# A helical minibinder against a bacterial acylphosphatase

The target, a bacterial acylphosphatase: MNQCYIVSGMVQGVGFRYTIFKFVKKYYPDIKGYVKNLPDGTVEICVSGNSERINNLIEEIQRIQFYGYIEDIKEGRTFLSGHYSDFVIEY

The starting binder, 92 residues long: PSLEEIVEELIKVLKDPNLSFDEKLKKYVKIRVKYGLSKDELIKIKYKILEELAKTNPLAKEALKILESGKSEDGYILANKLDDLFMEILDQ

The site comprised a stretch of the target running from the glycine loop, G13–V14–G15, into a helix carrying R17, Y18 and K22. Around it lay N37, the Q65–Y67 loop, and I89 and Y91 at the C-terminus. The starting binder laid helix 2 against the target's Y18, Y67 and glycine loop, while helix 5 ran past N37, Y91, R17 and Y18.

Every structure and outcome here is a computed prediction, with no experimental measurement behind it. Each variant was built on, and compared with, the best design up to that point, called the reference. Mutations always refer to the binder.

## Helix 5 and its neighbours

Predicted engagement of the target by the D84E, D91E variant waned sharply. In the reference, the binder's D84 formed a salt bridge with target R17, hydrogen-bonded to Y91 and lay against I89. Its D91 hydrogen-bonded to target Y18 and paired with K22. The variant could not be placed with confidence. Both charges were conserved, so an extra methylene may have pushed one or both carboxylates out of register.

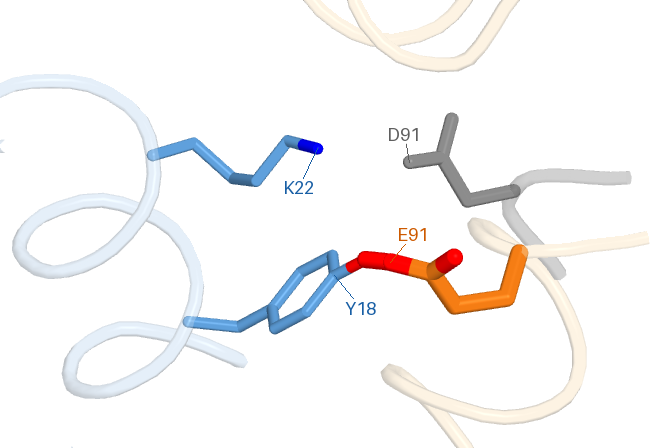
D91E beside target Y18 and K22, with the old side chain in gray, the new one in orange and target residues in blue, as in all the close-ups. Only one of the repeated predictions is pictured each time, with dashes for its possible hydrogen bonds; some don't hold up in repeat predictions, and the text doesn't count them.

I77L with D84G was a large predicted loss for binding. The binder's I77 had rested on target Y91, and this variant also lacked a reliable pose. Glycine at 84 removed the carboxylate that served R17 and Y91 on the target, and it is a poor helix former. That made it the likelier culprit, although the leucine could not be cleared.

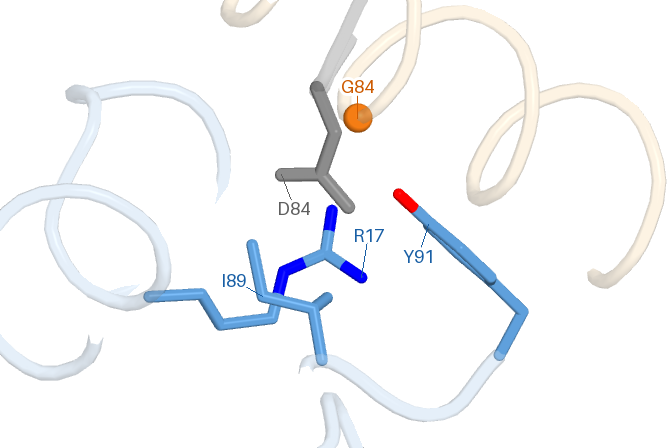
D84G with target R17, I89 and Y91.

In this model, Y76E with D83E appeared to leave the binder better at binding the target, and the pair became the reference. The binder's Y76 had hydrogen-bonded to the backbone of target N37 and L38 and leaned on P39, whereas E76 made no lasting contact. Position 83 gave up its salt bridge with target R17, and the longer glutamate only grazed that residue and the glycine loop. The contacts did not explain the gain, but the tyrosine was evidently dispensable in this combination.

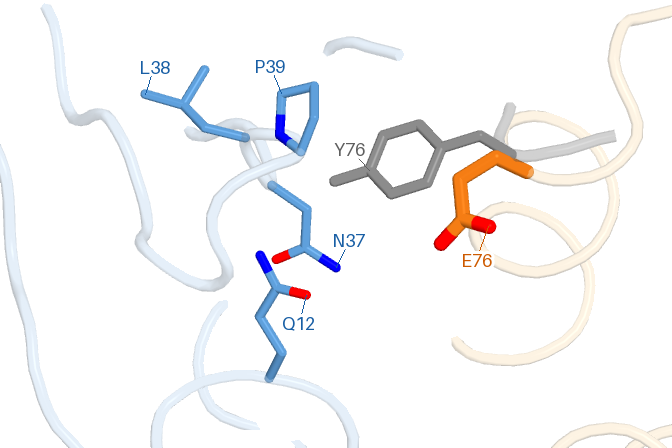
Y76E with target Q12, N37, L38 and P39.

Modelled engagement waned with S38P and E83D, which restored the starting aspartate. Binder position 38, in a loop, stayed clear of the target as either residue. D83 brushed target G13 and R17 but no longer reached V14 or G15. Elsewhere, the binder's N80 gained a backbone hydrogen bond to target R17, while its R32 lost one to the backbone of G13. Poorer coverage of the glycine loop was a plausible cost.

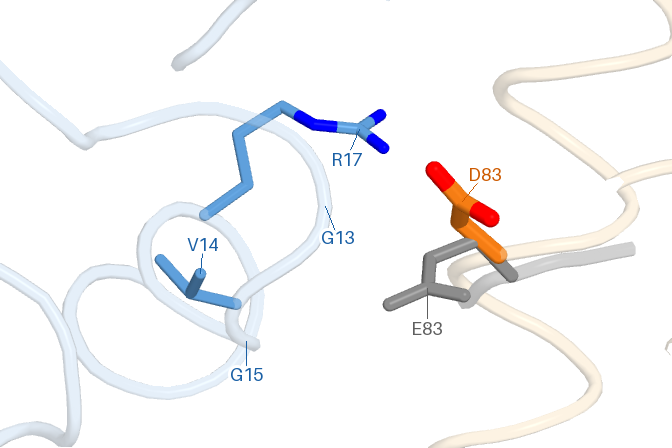
E83D with target G13, V14, G15 and R17.

K39N with E83D was a predicted loss for binding. Neither lysine nor asparagine at 39, in the binder's helix 3, held a contact with the target. This time D83 did form a salt bridge with target R17, in place of the glutamate's light touch along the loop. Aspartate had now fared worse with two different partners, which suggested that reach mattered at 83 as well as charge.

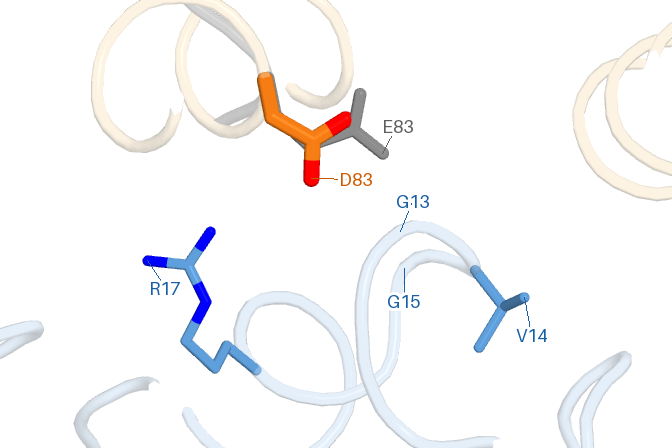
E83D, from the variant that also carried K39N, with target G13, V14, G15 and R17.

L53M with I77V appeared to make the modelled binder better at binding, and both were carried forward. Binder position 53 lay off the interface before and after. V77 sat against target Y91 as isoleucine had, and the binder's N80 regained its backbone hydrogen bond to target R17. A smaller branched side chain may have let helix 5 settle, though the methionine could equally have acted through the fold.

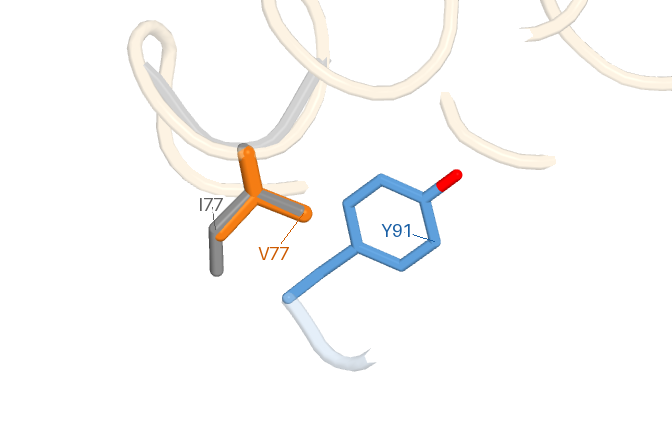
I77V with target Y91.

Computed engagement fell steeply with F21L and K81D. The binder's F21 had lain against target Y18 and its K81 against target Y91, and no dependable pose emerged for the variant. Leucine offers less flat surface to a tyrosine ring, while aspartate replaces lysine's long aliphatic stem with a short acid close to the binder's D84. Either could have done the damage.

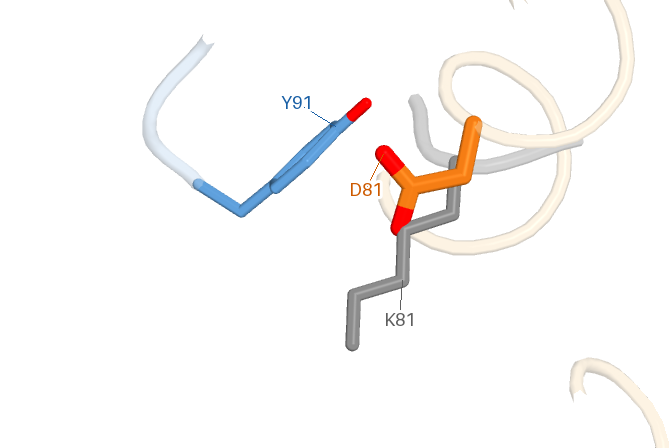
K81D with target Y91, the variant laid onto the earlier design's pose.

## Helix 2 and the Y67 loop

D22P with R32E was a large loss for predicted binding. In the reference, the binder's D22 both hydrogen-bonded to target Y67 and lay against it. Proline kept the packing and made a hydrogen bond through its backbone. The binder's R32 had bonded to the backbone of target G13, which E32 merely skimmed. Losing the carboxylate at 22, stiffening the backbone there, or placing a negative charge near the glycine loop could each have contributed.

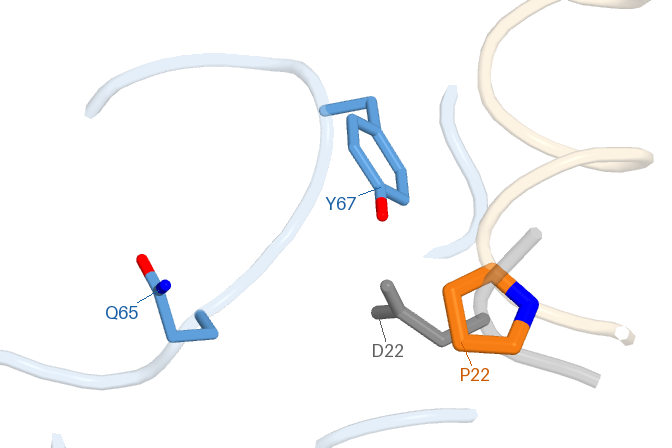
D22P with target Q65 and Y67.

In the model, K26R, M87I and E88R together left the binder much worse at binding. Their partners on the target were unchanged: Y67 for position 26, G15 and Y18 for 87, and Y18 for 88. The contacts therefore gave no clear answer. Branched isoleucine may have fitted less well than flexible methionine, or arginine at 88 may have been unwelcome near the target's basic R17 and K22.

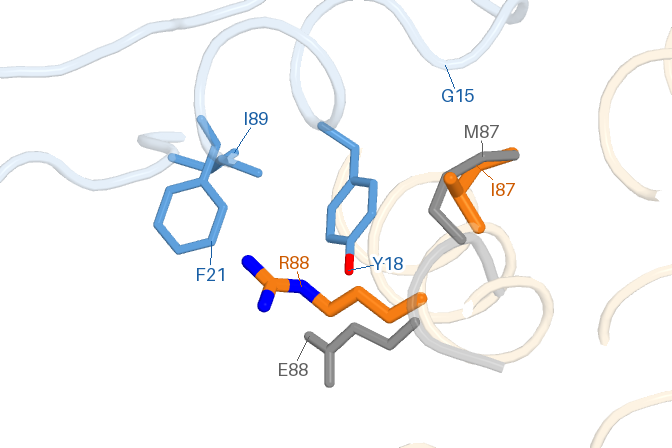
M87I and E88R with target G15, Y18, F21 and I89.

Predicted engagement by the K26A, Y28I variant dropped heavily. Alanine gave up the lysine's packing on target Y67 and only just reached Q65. The binder's Y28 had grazed target G13, while I28 met Y67 instead. The binder's D22 and L25 also lost hold of that ring, so the new contact seemed a poor exchange for the cradle that helix 2 had provided.

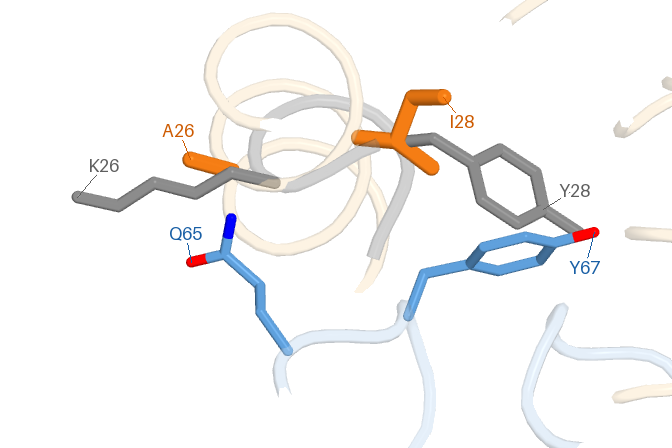
K26A and Y28I with target Q65 and Y67, the old binder laid onto the new pose.

F21Y with Y28R was a large computed loss for binding, and the pose shifted. The binder's Y21 left target Y18, and R28 lay against Y67 instead of near G13. Its L25 picked up target Q65 and F66, and its R32 bonded to the backbone of Y67, but D22 and K26 came away from that residue. Both replacements of Y28 had now accompanied a disturbed Y67 cradle. Perhaps this tyrosine helped position helix 2 despite touching the target so little.

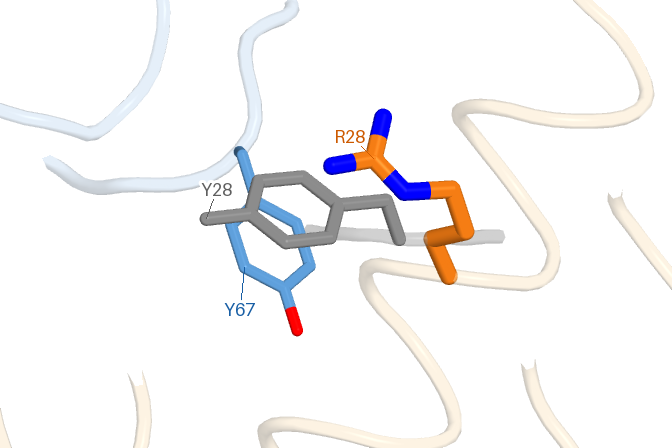
Y28R with target Y67, the old binder laid onto the new pose.

## The glycine loop, R17 and Y18

N80V with D91W appeared to leave the binder far worse at binding in the model. The binder's N80 had nestled among target R17, N37 and Y91, bonding to N37 and, through its backbone, to R17. Valine has no side-chain amide to offer, and tryptophan at 91 could not pair with target K22. The variant's placement was too uncertain to show which mattered more.

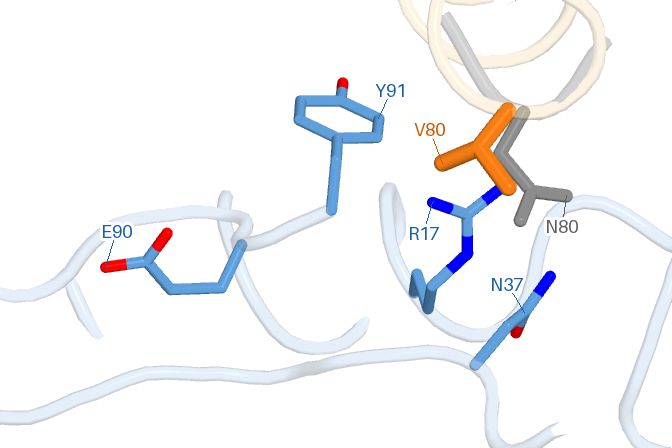
N80V with target R17, N37, E90 and Y91, the variant laid onto the earlier design's pose.

Modelled engagement intensified with L14V and R32L, and this variant became the reference. Position 14, in the binder's helix 1, stayed away from the target. L32 lost the arginine's hydrogen bond to the backbone of target G13 and barely reached it, but the binder's E83 gained a bond to the backbone of G15. Removing the arginine may have freed the glutamate to meet the loop. The contrast with the R32E variant hinted that a neutral residue suited 32 better than an acid, though neither was tested alone.

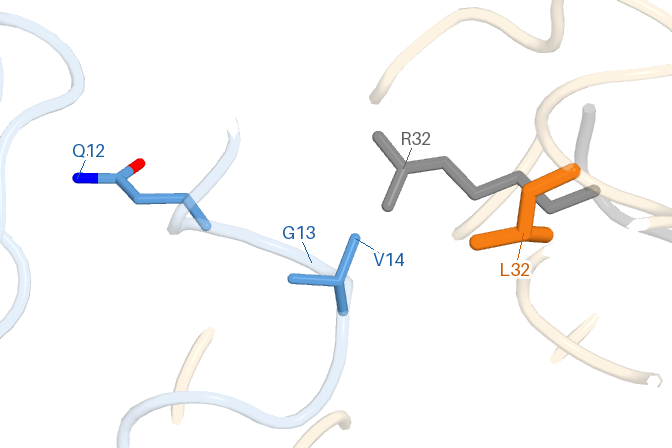
R32L with target Q12, G13 and V14.

K26E with E83D was a loss for predicted binding. The binder's E26 still lay against target Y67 despite the charge reversal. D83 formed a salt bridge with target R17 but gave up the glutamate's packing on G13 and its bond to the backbone of G15. As in the earlier reversions, the shorter acid seemed less able to serve the loop.

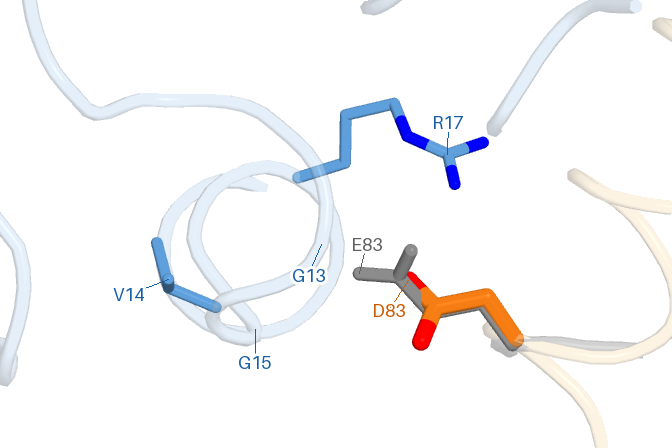
E83D, from the variant that also carried K26E, with target G13, V14, G15 and R17.

In this model, E83G with D84S left the binder much worse at binding, with no trustworthy pose. These mutations removed both the carboxylate bonded to target G15 and the one held by target R17 and Y91. Serine can hydrogen-bond but cannot balance an arginine's charge, and glycine may also have loosened helix 5.

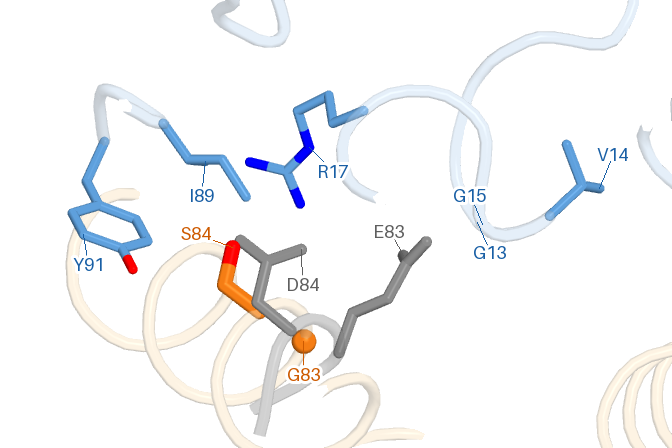
D84S and E83G with target G13, V14, G15, R17, I89 and Y91.

Computed engagement by the D22W, D91W variant waned markedly. The binder's W22 lay against target T19, abandoning the aspartate's contacts with Y67. Its W91 still touched target Y18 and K22, but without the hydrogen bond or salt bridge. Aromatic bulk apparently did not compensate for well-placed polar contacts.

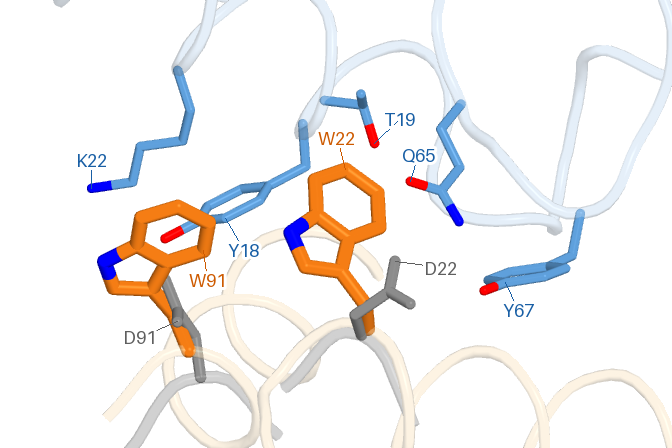
D91W and D22W with target Y18, T19, K22, Q65 and Y67.

K46R, N57D and I89V together were a predicted gain for binding and were kept. The binder's K46 had made no sustained contact, but R46 reached from helix 3 to hydrogen-bond with the backbone of target G13. Its E83 also gained a salt bridge with target R17. Binder positions 57 and 89 remained off the interface. The arginine's longer reach offered the most direct explanation, although it was not isolated.

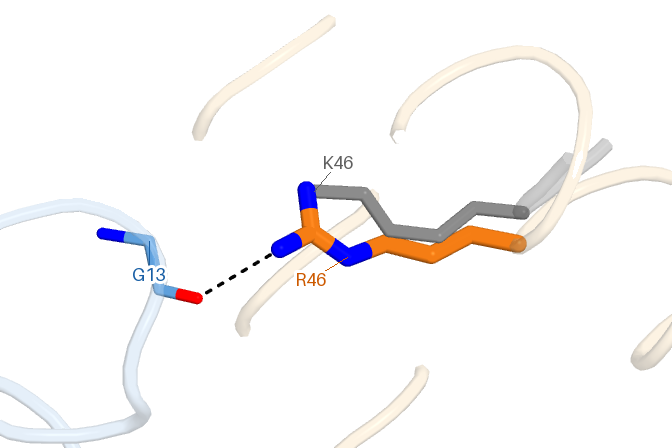
K46R with target G13.

## The assembled interface

That last variant was the best overall, with a confidently modelled interface and far better predicted binding than the start. It carried L14V, R32L, K46R, L53M, N57D, Y76E, I77V, D83E and I89V.

Its sequence: PSLEEIVEELIKVVKDPNLSFDEKLKKYVKILVKYGLSKDELIKIRYKILEEMAKTDPLAKEALKILESGKSEDGEVLANKLEDLFMEVLDQ

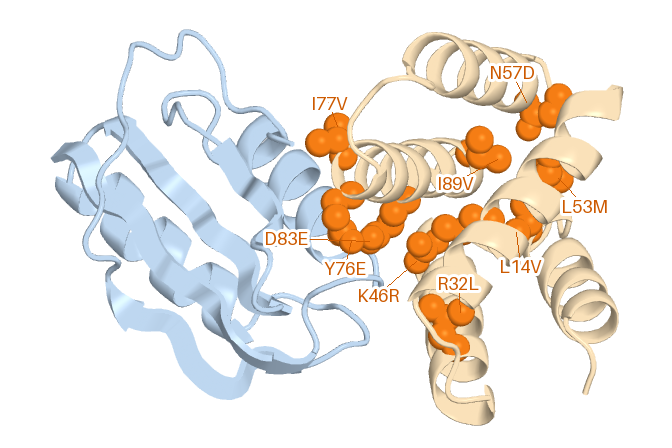
The whole final complex, with the target in pale blue, the binder in pale orange and the side chains that differ from the start as orange spheres.

## What this target wants

Because mutations always came in groups, these preferences are inferences. On helix 5, the predictions favored short acids at 84, facing target R17 and Y91, and at 91, facing target Y18 and K22. At 83 they favored the longer glutamate, which finally spanned R17 and the backbone of G13 and G15 on the target. The best design also had arginine at 46 bonding to that backbone, with neutral leucine at 32.

Around these polar anchors, the predictions favored keeping the target's tyrosines covered. The binder's F21, M87 and E88 lay against Y18, and its D22, L25, K26 and V29 cradled Y67. Its V77, N80 and K81 met Y91, with the amide of N80 also bonding to target N37.

The predictions argued against lengthening or removing the acids at 84 and 91, shortening the one at 83, and trading polar contacts for hydrophobic bulk. They also disfavored variants that replaced the binder's F21, D22, K26 or Y28, so helix 2's arrangement against the target's tyrosines looked worth preserving.